The target is an ArnR1-like winged helix-turn-helix domain-containing protein from Methanobrevibacter.

Target sequence: MDEKEMYEILGYIKISPYRTETLKAINNELKMPSEIAKEINISTSQVSAALSDLKKKNLVICVNEEVRKGRLYKCTDLGKEILKKI

Starting minibinder sequence: SEEEEEFEDSIEQFDRLYRKLAAGEAGETDFEIILYLIRRILRVIEEQGDNSPRARRLRRKFAEALRLIREYLEQQ

Computed backbone of the complex, before any changes:
């Protein structure tokens, strides 16, 4: 990924505390939206919206898309690179 | 409650993945999920002091799942 694209992703994340704190809360782990919500003290709905935003930028993935409840998220390789810079 | 629904959904998901694991069809992503689910479910069982027949069956399955995952990794 080129440097310009990296800066655009960083701006996209940093403008939103929810995106930033959600990504940090996942870190190098596997977590549910409700678990993240408790950790960063916002609603599960707000975490889910942040996860959707992060997923669109390929920073996180859901490892069990087929389930309707209990979806688990982890950082992609790109997400881990972003974590190093925030 | 939402927490109770999440707990029951976690058990259902574990049981599905356990069957996949026992059939020799589970991969490393499945192992990640299984290990997460074991930790989450066991925490609830222990916090509640749950010694029901279901809790005892789950503990046995957790032990077997850990054994199967260890055996897979040792063969790599």

All structures and binding outcomes here are computed predictions, not measurements.

## Variant 1: positions 6 and 9

The edits are E to D at position 6 and D to G at position 9, in the binder's first helix. E6 rests against target M32 and hydrogen-bonds to S34, while D9 lies against target K69. Together, the edits leave predicted affinity about unchanged, and the starting design stays.

D6 keeps both contacts, so a shorter carboxylate appears to serve. G9 lets go of K69. Elsewhere, binder E2 gains a hydrogen bond to target T44, and binder Q13 loses touch with target V67.

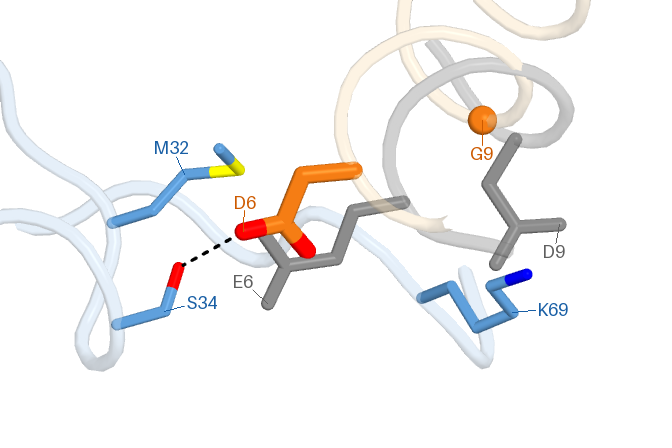
E to D at position 6 and D to G at position 9, with old side chains gray, new ones orange, and target M32, S34 and K69 blue. Only one of the repeated predictions is pictured each time, with dashes for its possible hydrogen bonds; only those that persist from model to model count as bonds in the text.

## Variant 2: position 33

The edit is I to M at position 33, in the second helix, where the isoleucine sits against target V63 and L72. In summary, this is a predicted setback.

M33 reaches V63 but loses L72. A flexible, unbranched chain probably fills this hydrophobic patch less well.

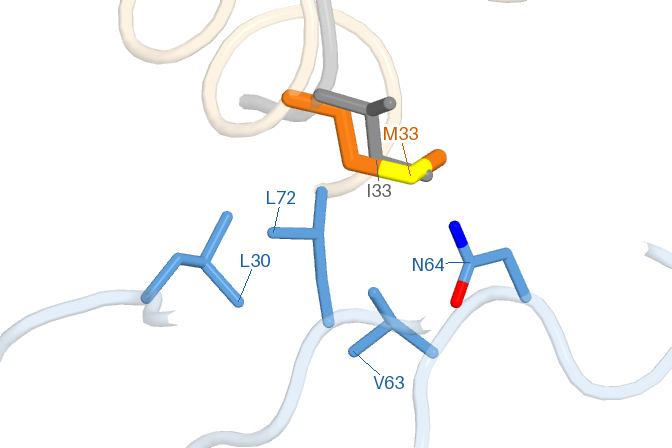
I to M at position 33, with target L30, V63, N64 and L72.

## Variant 3: position 33

The same isoleucine, with its contacts to target V63 and L72, is edited from I to N. The computed binding call is a large loss.

The model finds no reliable placement for the binder. A polar amide is likely a poor partner for these nonpolar side chains.

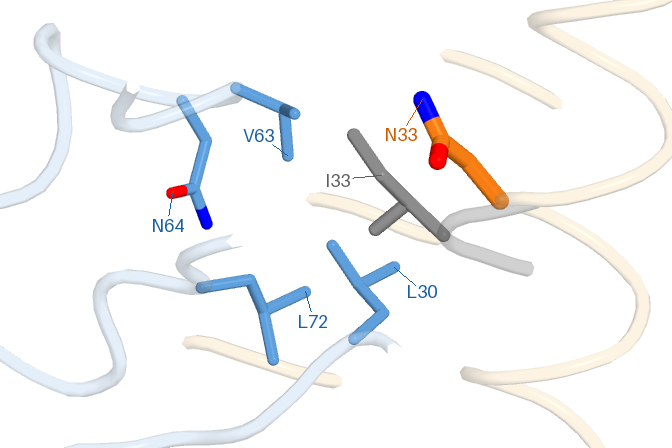
I to N at position 33, with target L30, V63, N64 and L72.

## Variant 4: position 6

E to R at position 6 replaces the acid that meets target M32 and S34. In the prediction, this variant seems to bind less strongly than the best design so far.

R6 only grazes those residues, and the hydrogen bond is gone. The S34 hydroxyl may be better matched by a carboxylate that accepts a bond than by a long, positive side chain.

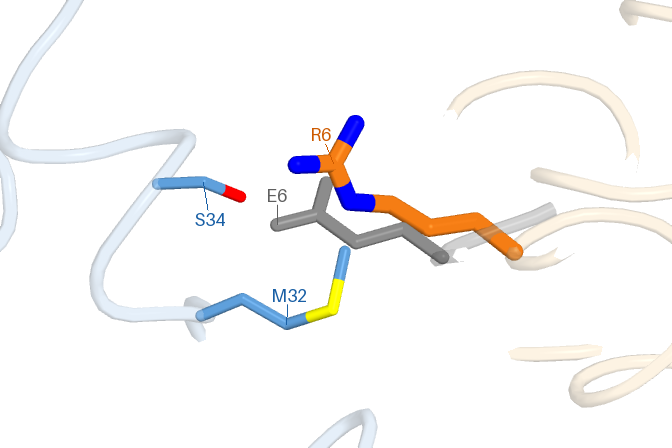
E to R at position 6, with target M32 and S34.

## Variant 5: position 13

Q to H at position 13 changes a first-helix residue that hydrogen-bonds to target N64 and leans on V67. Against the best design so far, the modelled outcome is a loss.

H13 makes only glancing contact with target N64, V67 and G70. Its rigid ring may be unable to aim a hydrogen bond into this loop as an amide can.

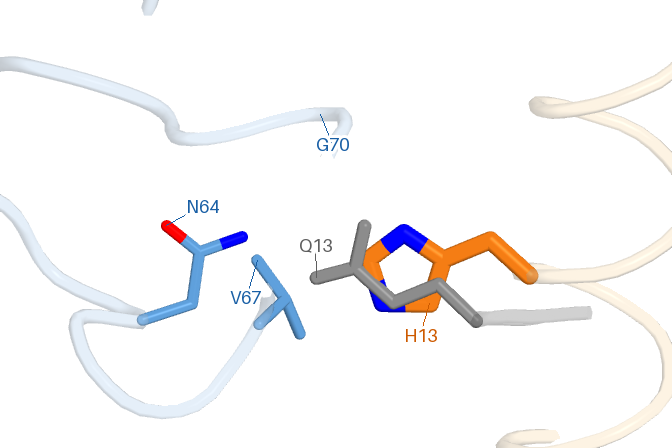
Q to H at position 13, with target N64, V67 and G70.

## Variant 6: positions 33 and 36

The edits are I to L at position 33 and Y to F at position 36. I33 touches target V63 and L72, while Y36 lies across target L30, M32 and L72 and hydrogen-bonds to E35. The pair sharply lowers predicted affinity.

No dependable binding arrangement emerges. Both edits look conservative, but one moves a branch point and the other removes a hydroxyl, and their effects cannot be separated.

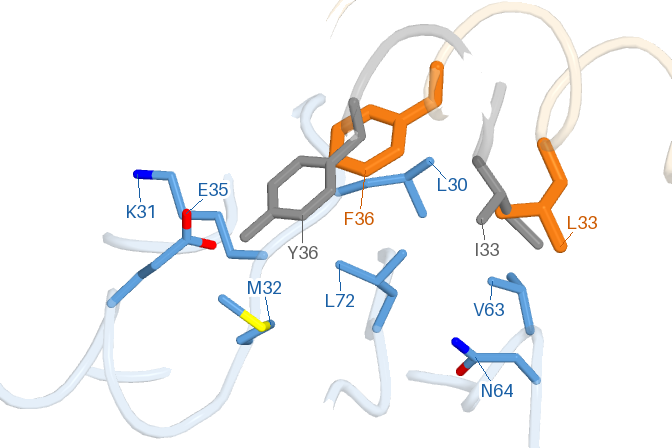
I to L at position 33 and Y to F at position 36, with target L30, M32, E35, V63 and L72 among the residues drawn.

## Variant 7: positions 3 and 32

E to D at position 3 comes with E to I at position 32. Binder E3 forms a salt bridge with target K38, and binder E32 with target K74. The predicted result is a setback.

D3 hardly reaches K38, and I32 merely brushes target L30. One edit shortens an acid and the other removes one, so the lost charge pairing is the likely cost.

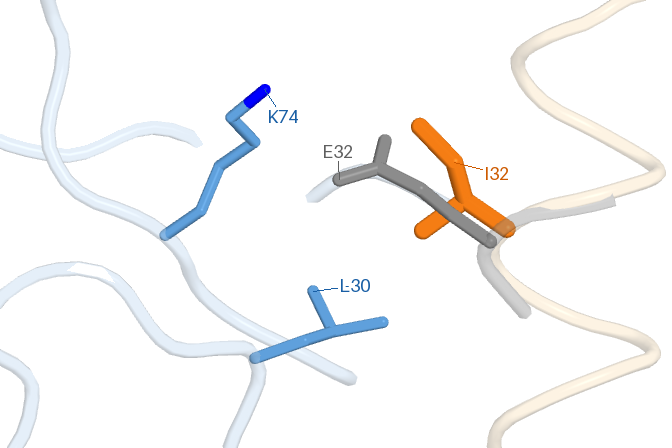
E to I at position 32, with target L30 and K74.

## Variant 8: positions 9 and 13

The edits are D to G at position 9 and Q to N at position 13. D9 touches target K69, and Q13 engages target N64 and V67. The computed call is a gain, and both edits carry forward.

G9 has no lasting contact, while N13 hydrogen-bonds to the backbone of K69. The shorter amide may suit this loop, perhaps helped by the room glycine leaves. Neither edit is tested alone, so the credit is shared.

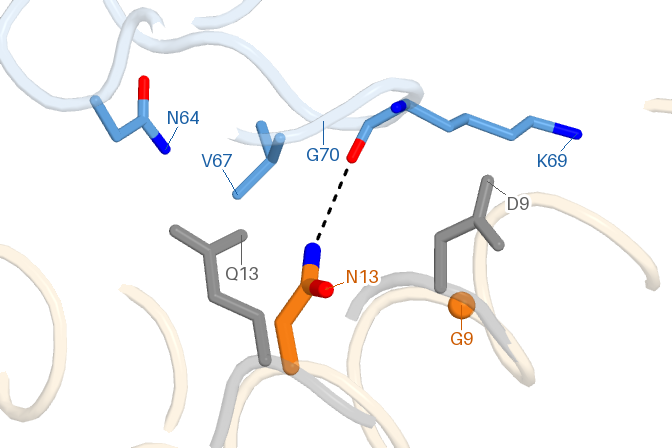
D to G at position 9 and Q to N at position 13, with target N64, V67, K69 and G70.

## Variant 9: positions 37 and 42

L to Y at position 37 and L to A at position 42 alter second-helix leucines that have no sustained contact with the target. This variant is predicted to bind more strongly than the best design so far, and both edits are kept.

Y37 settles against target M32, which binder R40 releases, and A42 stays out of the interface. Binder E2 gains a hydrogen bond to target T44, and binder E3 now touches target S34 and E35. An aromatic ring against methionine is a plausible benefit, though an indirect contribution from A42 cannot be excluded.

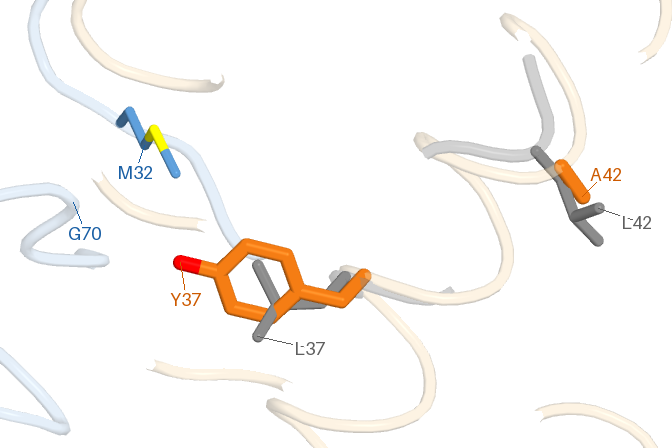
L to Y at position 37 and L to A at position 42, with target M32 and G70.

## Variant 10: positions 6 and 7

The edits are E to V at position 6 and F to L at position 7. E6 now hydrogen-bonds to both the side chain and backbone of target S34 and touches M32, which binder F7 only skims. Relative to the best design so far, the modelled outcome is a large loss.

V6 retains M32 alone, L7 makes no consistent contact, and binder E3 slips off target S34 and E35. Valine's side chain cannot hydrogen-bond, which probably matters, although L7 may contribute.

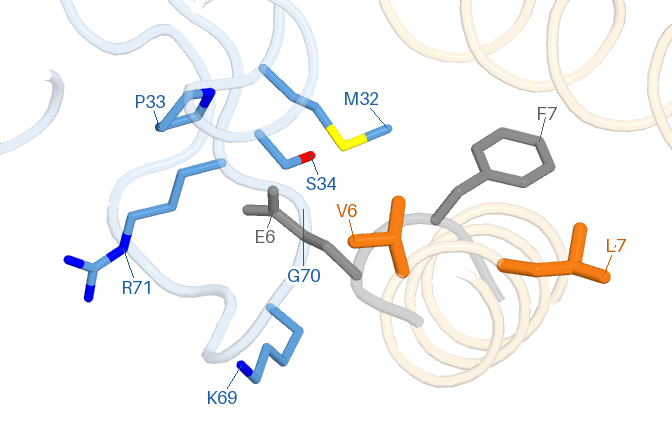
E to V at position 6 and F to L at position 7, with target M32, P33, S34 and K69 among the residues drawn.

## Variant 11: positions 32 and 33

E to F at position 32 is paired with I to V at position 33. The old residues supply the salt bridge to target K74 and the packing against target V63 and L72. These edits greatly reduce expected affinity.

F32 just grazes target L30, and V33 sits loosely over the hydrophobic patch. Losing a charge pair and underfilling the patch could both be responsible.

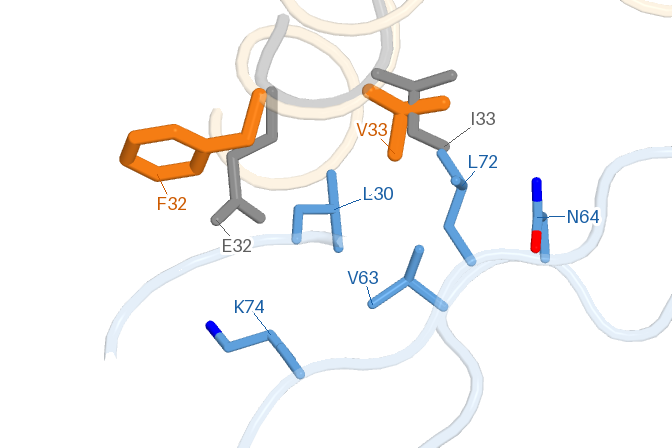
E to F at position 32 and I to V at position 33, with target L30, V63, N64, L72 and K74.

## Variant 12: positions 9 and 10

The edits are G to S at position 9 and S to P at position 10. G9 is in faint contact with target K69, and S10 with target M32, K69 and G70. In sum, the prediction is a major setback.

S9 meets K69 and P10 meets M32, but the binder shifts, and its E2 and E3 lose contacts with target T44, S34 and E35. Proline may distort the first helix, though it is not tested alone.

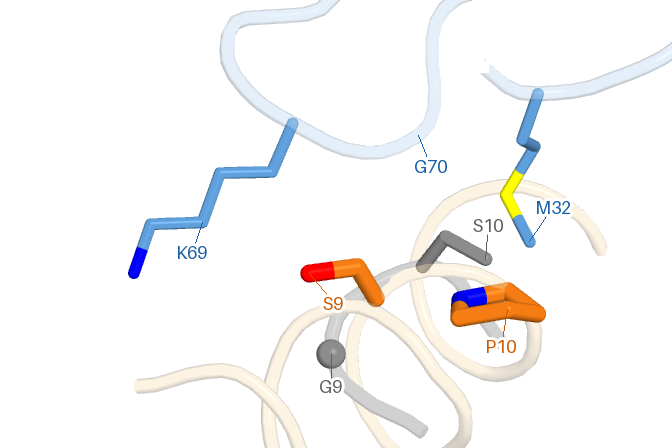
G to S at position 9 and S to P at position 10, with target M32, K69 and G70.

## Variant 13: positions 2 and 36

E to R at position 2 accompanies Y to K at position 36. E2 hydrogen-bonds to target T44, and Y36 covers target L30, M32 and L72 while bonding to E35. The computed binding call is a heavy loss.

The binder adopts a different position, with neither new residue holding the target. Lysine may be ill suited to the nonpolar surface by L30 and L72, but the charge reversal at position 2 could also be responsible.

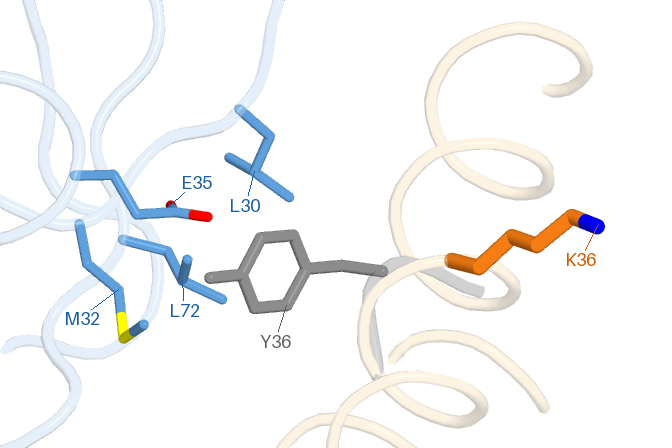
Y to K at position 36, with target L30, M32, E35 and L72.

## Variant 14: position 40

R to F at position 40 replaces the second-helix arginine that forms a salt bridge with target E35. The variant appears in the model to bind more weakly than the best design so far.

F40 lies against target M32 instead, while binder E2 and E3 lose contacts with target T44, S34 and E35. The added hydrophobic contact apparently does not repay the lost polar ones.

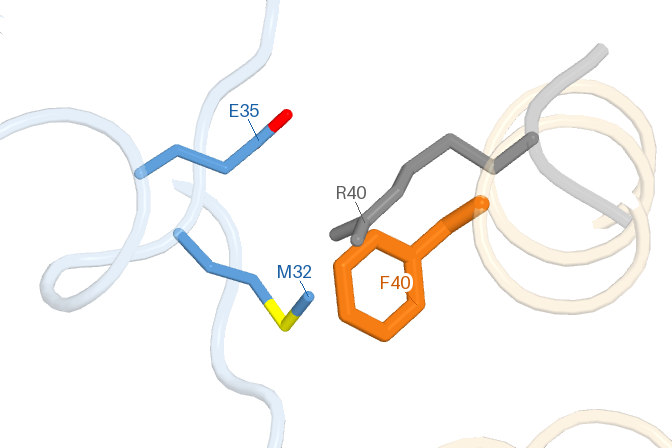
R to F at position 40, with target M32 and E35.

## Variant 15: position 6

E to T at position 6 again changes the glutamate that touches target M32 and bonds to S34. Compared with the best design so far, the predicted outcome is a large loss.

T6 keeps M32 but loses S34, despite having a hydroxyl. Binder Y37 gains hydrogen bonds to target N64 and the G70 backbone, yet these do not compensate. This single edit suggests that S34 needs a carboxylate, and that polarity alone is not enough.

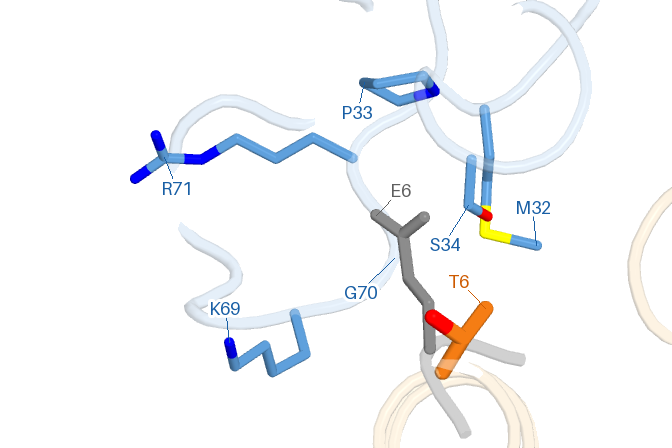
E to T at position 6, with target M32, P33, S34 and K69 among the residues drawn.

## Variant 16: positions 5 and 6

The edits are E to R at position 5 and E to M at position 6. E5 lightly touches target K69, and E6 holds target M32 and S34. Together they lower modelled affinity steeply.

R5 puts a positive charge beside K69, and M6 contacts that lysine in place of M32 and S34. Repulsion and the missing hydrogen bonds probably both count.

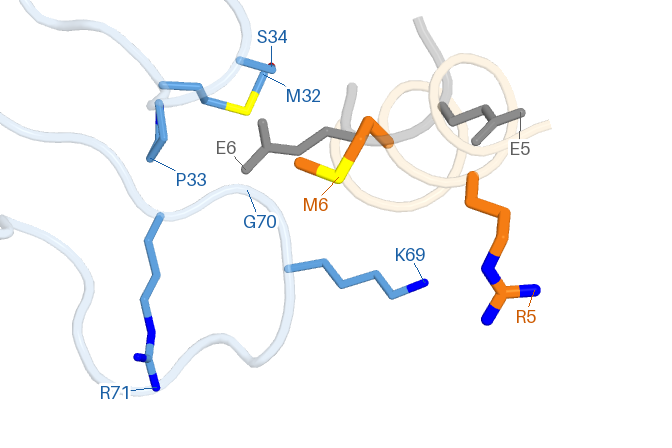
E to R at position 5 and E to M at position 6, with target M32, P33, S34 and K69 among the residues drawn.

## Variant 17: position 2

E to H at position 2 replaces the acid that touches and hydrogen-bonds to target T44. The edit amounts to a predicted setback.

H2 leaves T44 and only brushes target K69, while binder E6 loses its bond to the backbone of target S34. E2 may therefore help seat the start of the first helix.

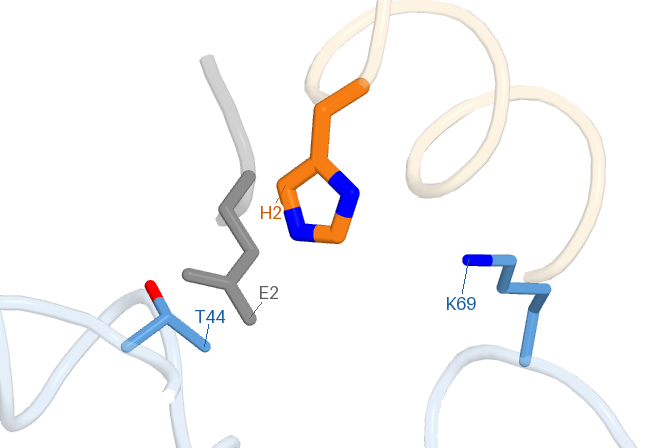
E to H at position 2, with the old binder laid onto the new pose, and target T44 and K69.

## Variant 18: positions 3 and 37

The edits are E to A at position 3 and Y to R at position 37. E3 touches target S34 and E35 and pairs with K38, while Y37 rests on target M32. The computed call is a severe loss.

The binder cannot be placed with confidence, so no new contacts can be read. Removing either the acid or the aromatic ring could be responsible.

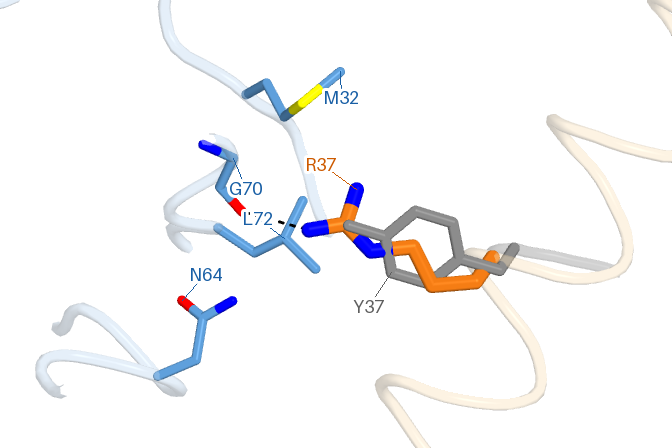
Y to R at position 37, with target M32, N64, G70 and L72.

## Variant 19: position 36

Y to A at position 36 trims the residue that spans target L30, M32, E35 and L72 and hydrogen-bonds to E35. This variant is predicted to bind more strongly than the best design so far, and the edit is kept.

A36 still touches L30 and L72. The first helix rearranges its contacts: binder E2 bonds to target S45 instead of T44, E3 leaves target S34 and E35 and bonds to T44, and E5 lies against target K69. A small nonpolar side chain may let the helices seat better, so the tyrosine's broad contact is apparently dispensable in this design.

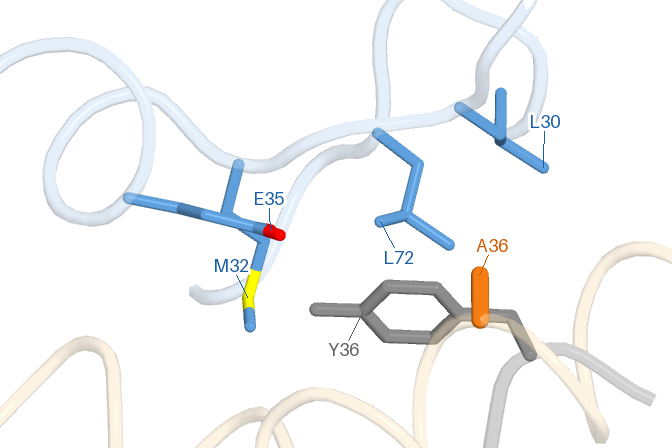
Y to A at position 36, with target L30, M32, E35 and L72.

## What the predictions favor

Variant 19 is the best design overall. It carries G9, N13, A36, Y37 and A42, has a confidently modelled interface, and is predicted to bind far better than the starting design.

Final sequence: SEEEEEFEGSIENFDRLYRKLAAGEAGETDFEIILAYIRRIARVIEEQGDNSPRARRLRRKFAEALRLIREYLEQQ

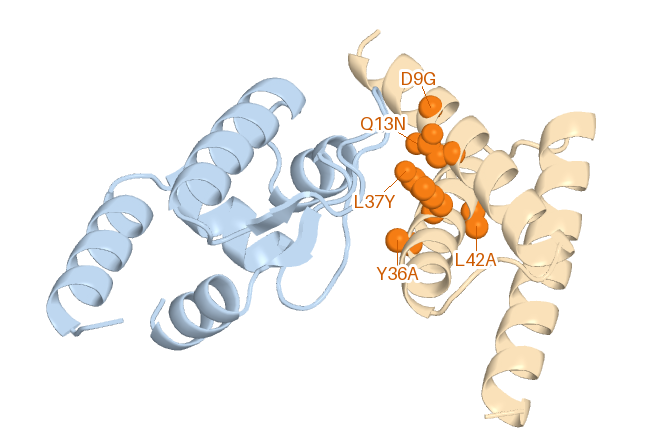
The final complex, with the target pale blue, the binder pale orange, and side chains that differ from the start as orange spheres.

The predictions favor a closely fitted hydrophobic center on the second helix. Isoleucine at position 33 suits target V63 and L72, and every variant replacing it fares worse. Alanine at position 36 suffices against target L30 and L72. Beside it, binder Y37 covers target M32 and L72 and hydrogen-bonds to N64 and the G70 backbone.

On the first helix, the clearest preference is for a carboxylate at position 6, facing target S34. Glutamate serves, and aspartate is tolerated in the one paired variant that tests it. Binder E2 and E3 bond to target S45 and T44, and E5 pairs with target K69. N13, introduced together with G9, reaches the K69 backbone.

Complementary charges surround the center: binder E32 with target K74, binder E47 with target K38, and binder R39 with target E35. Binder R40 lies against target M32 and E35 and bonds to S34, and is preferred over phenylalanine. R39 and E47 are untested by edits.

The predictions argue against losing the acid at position 2 or 6, or making position 33 polar. With less certainty, because the edits come in pairs, they also discourage hydrophobic residues at position 32, proline within the first helix, and positive charge at positions 5, 36 and 37.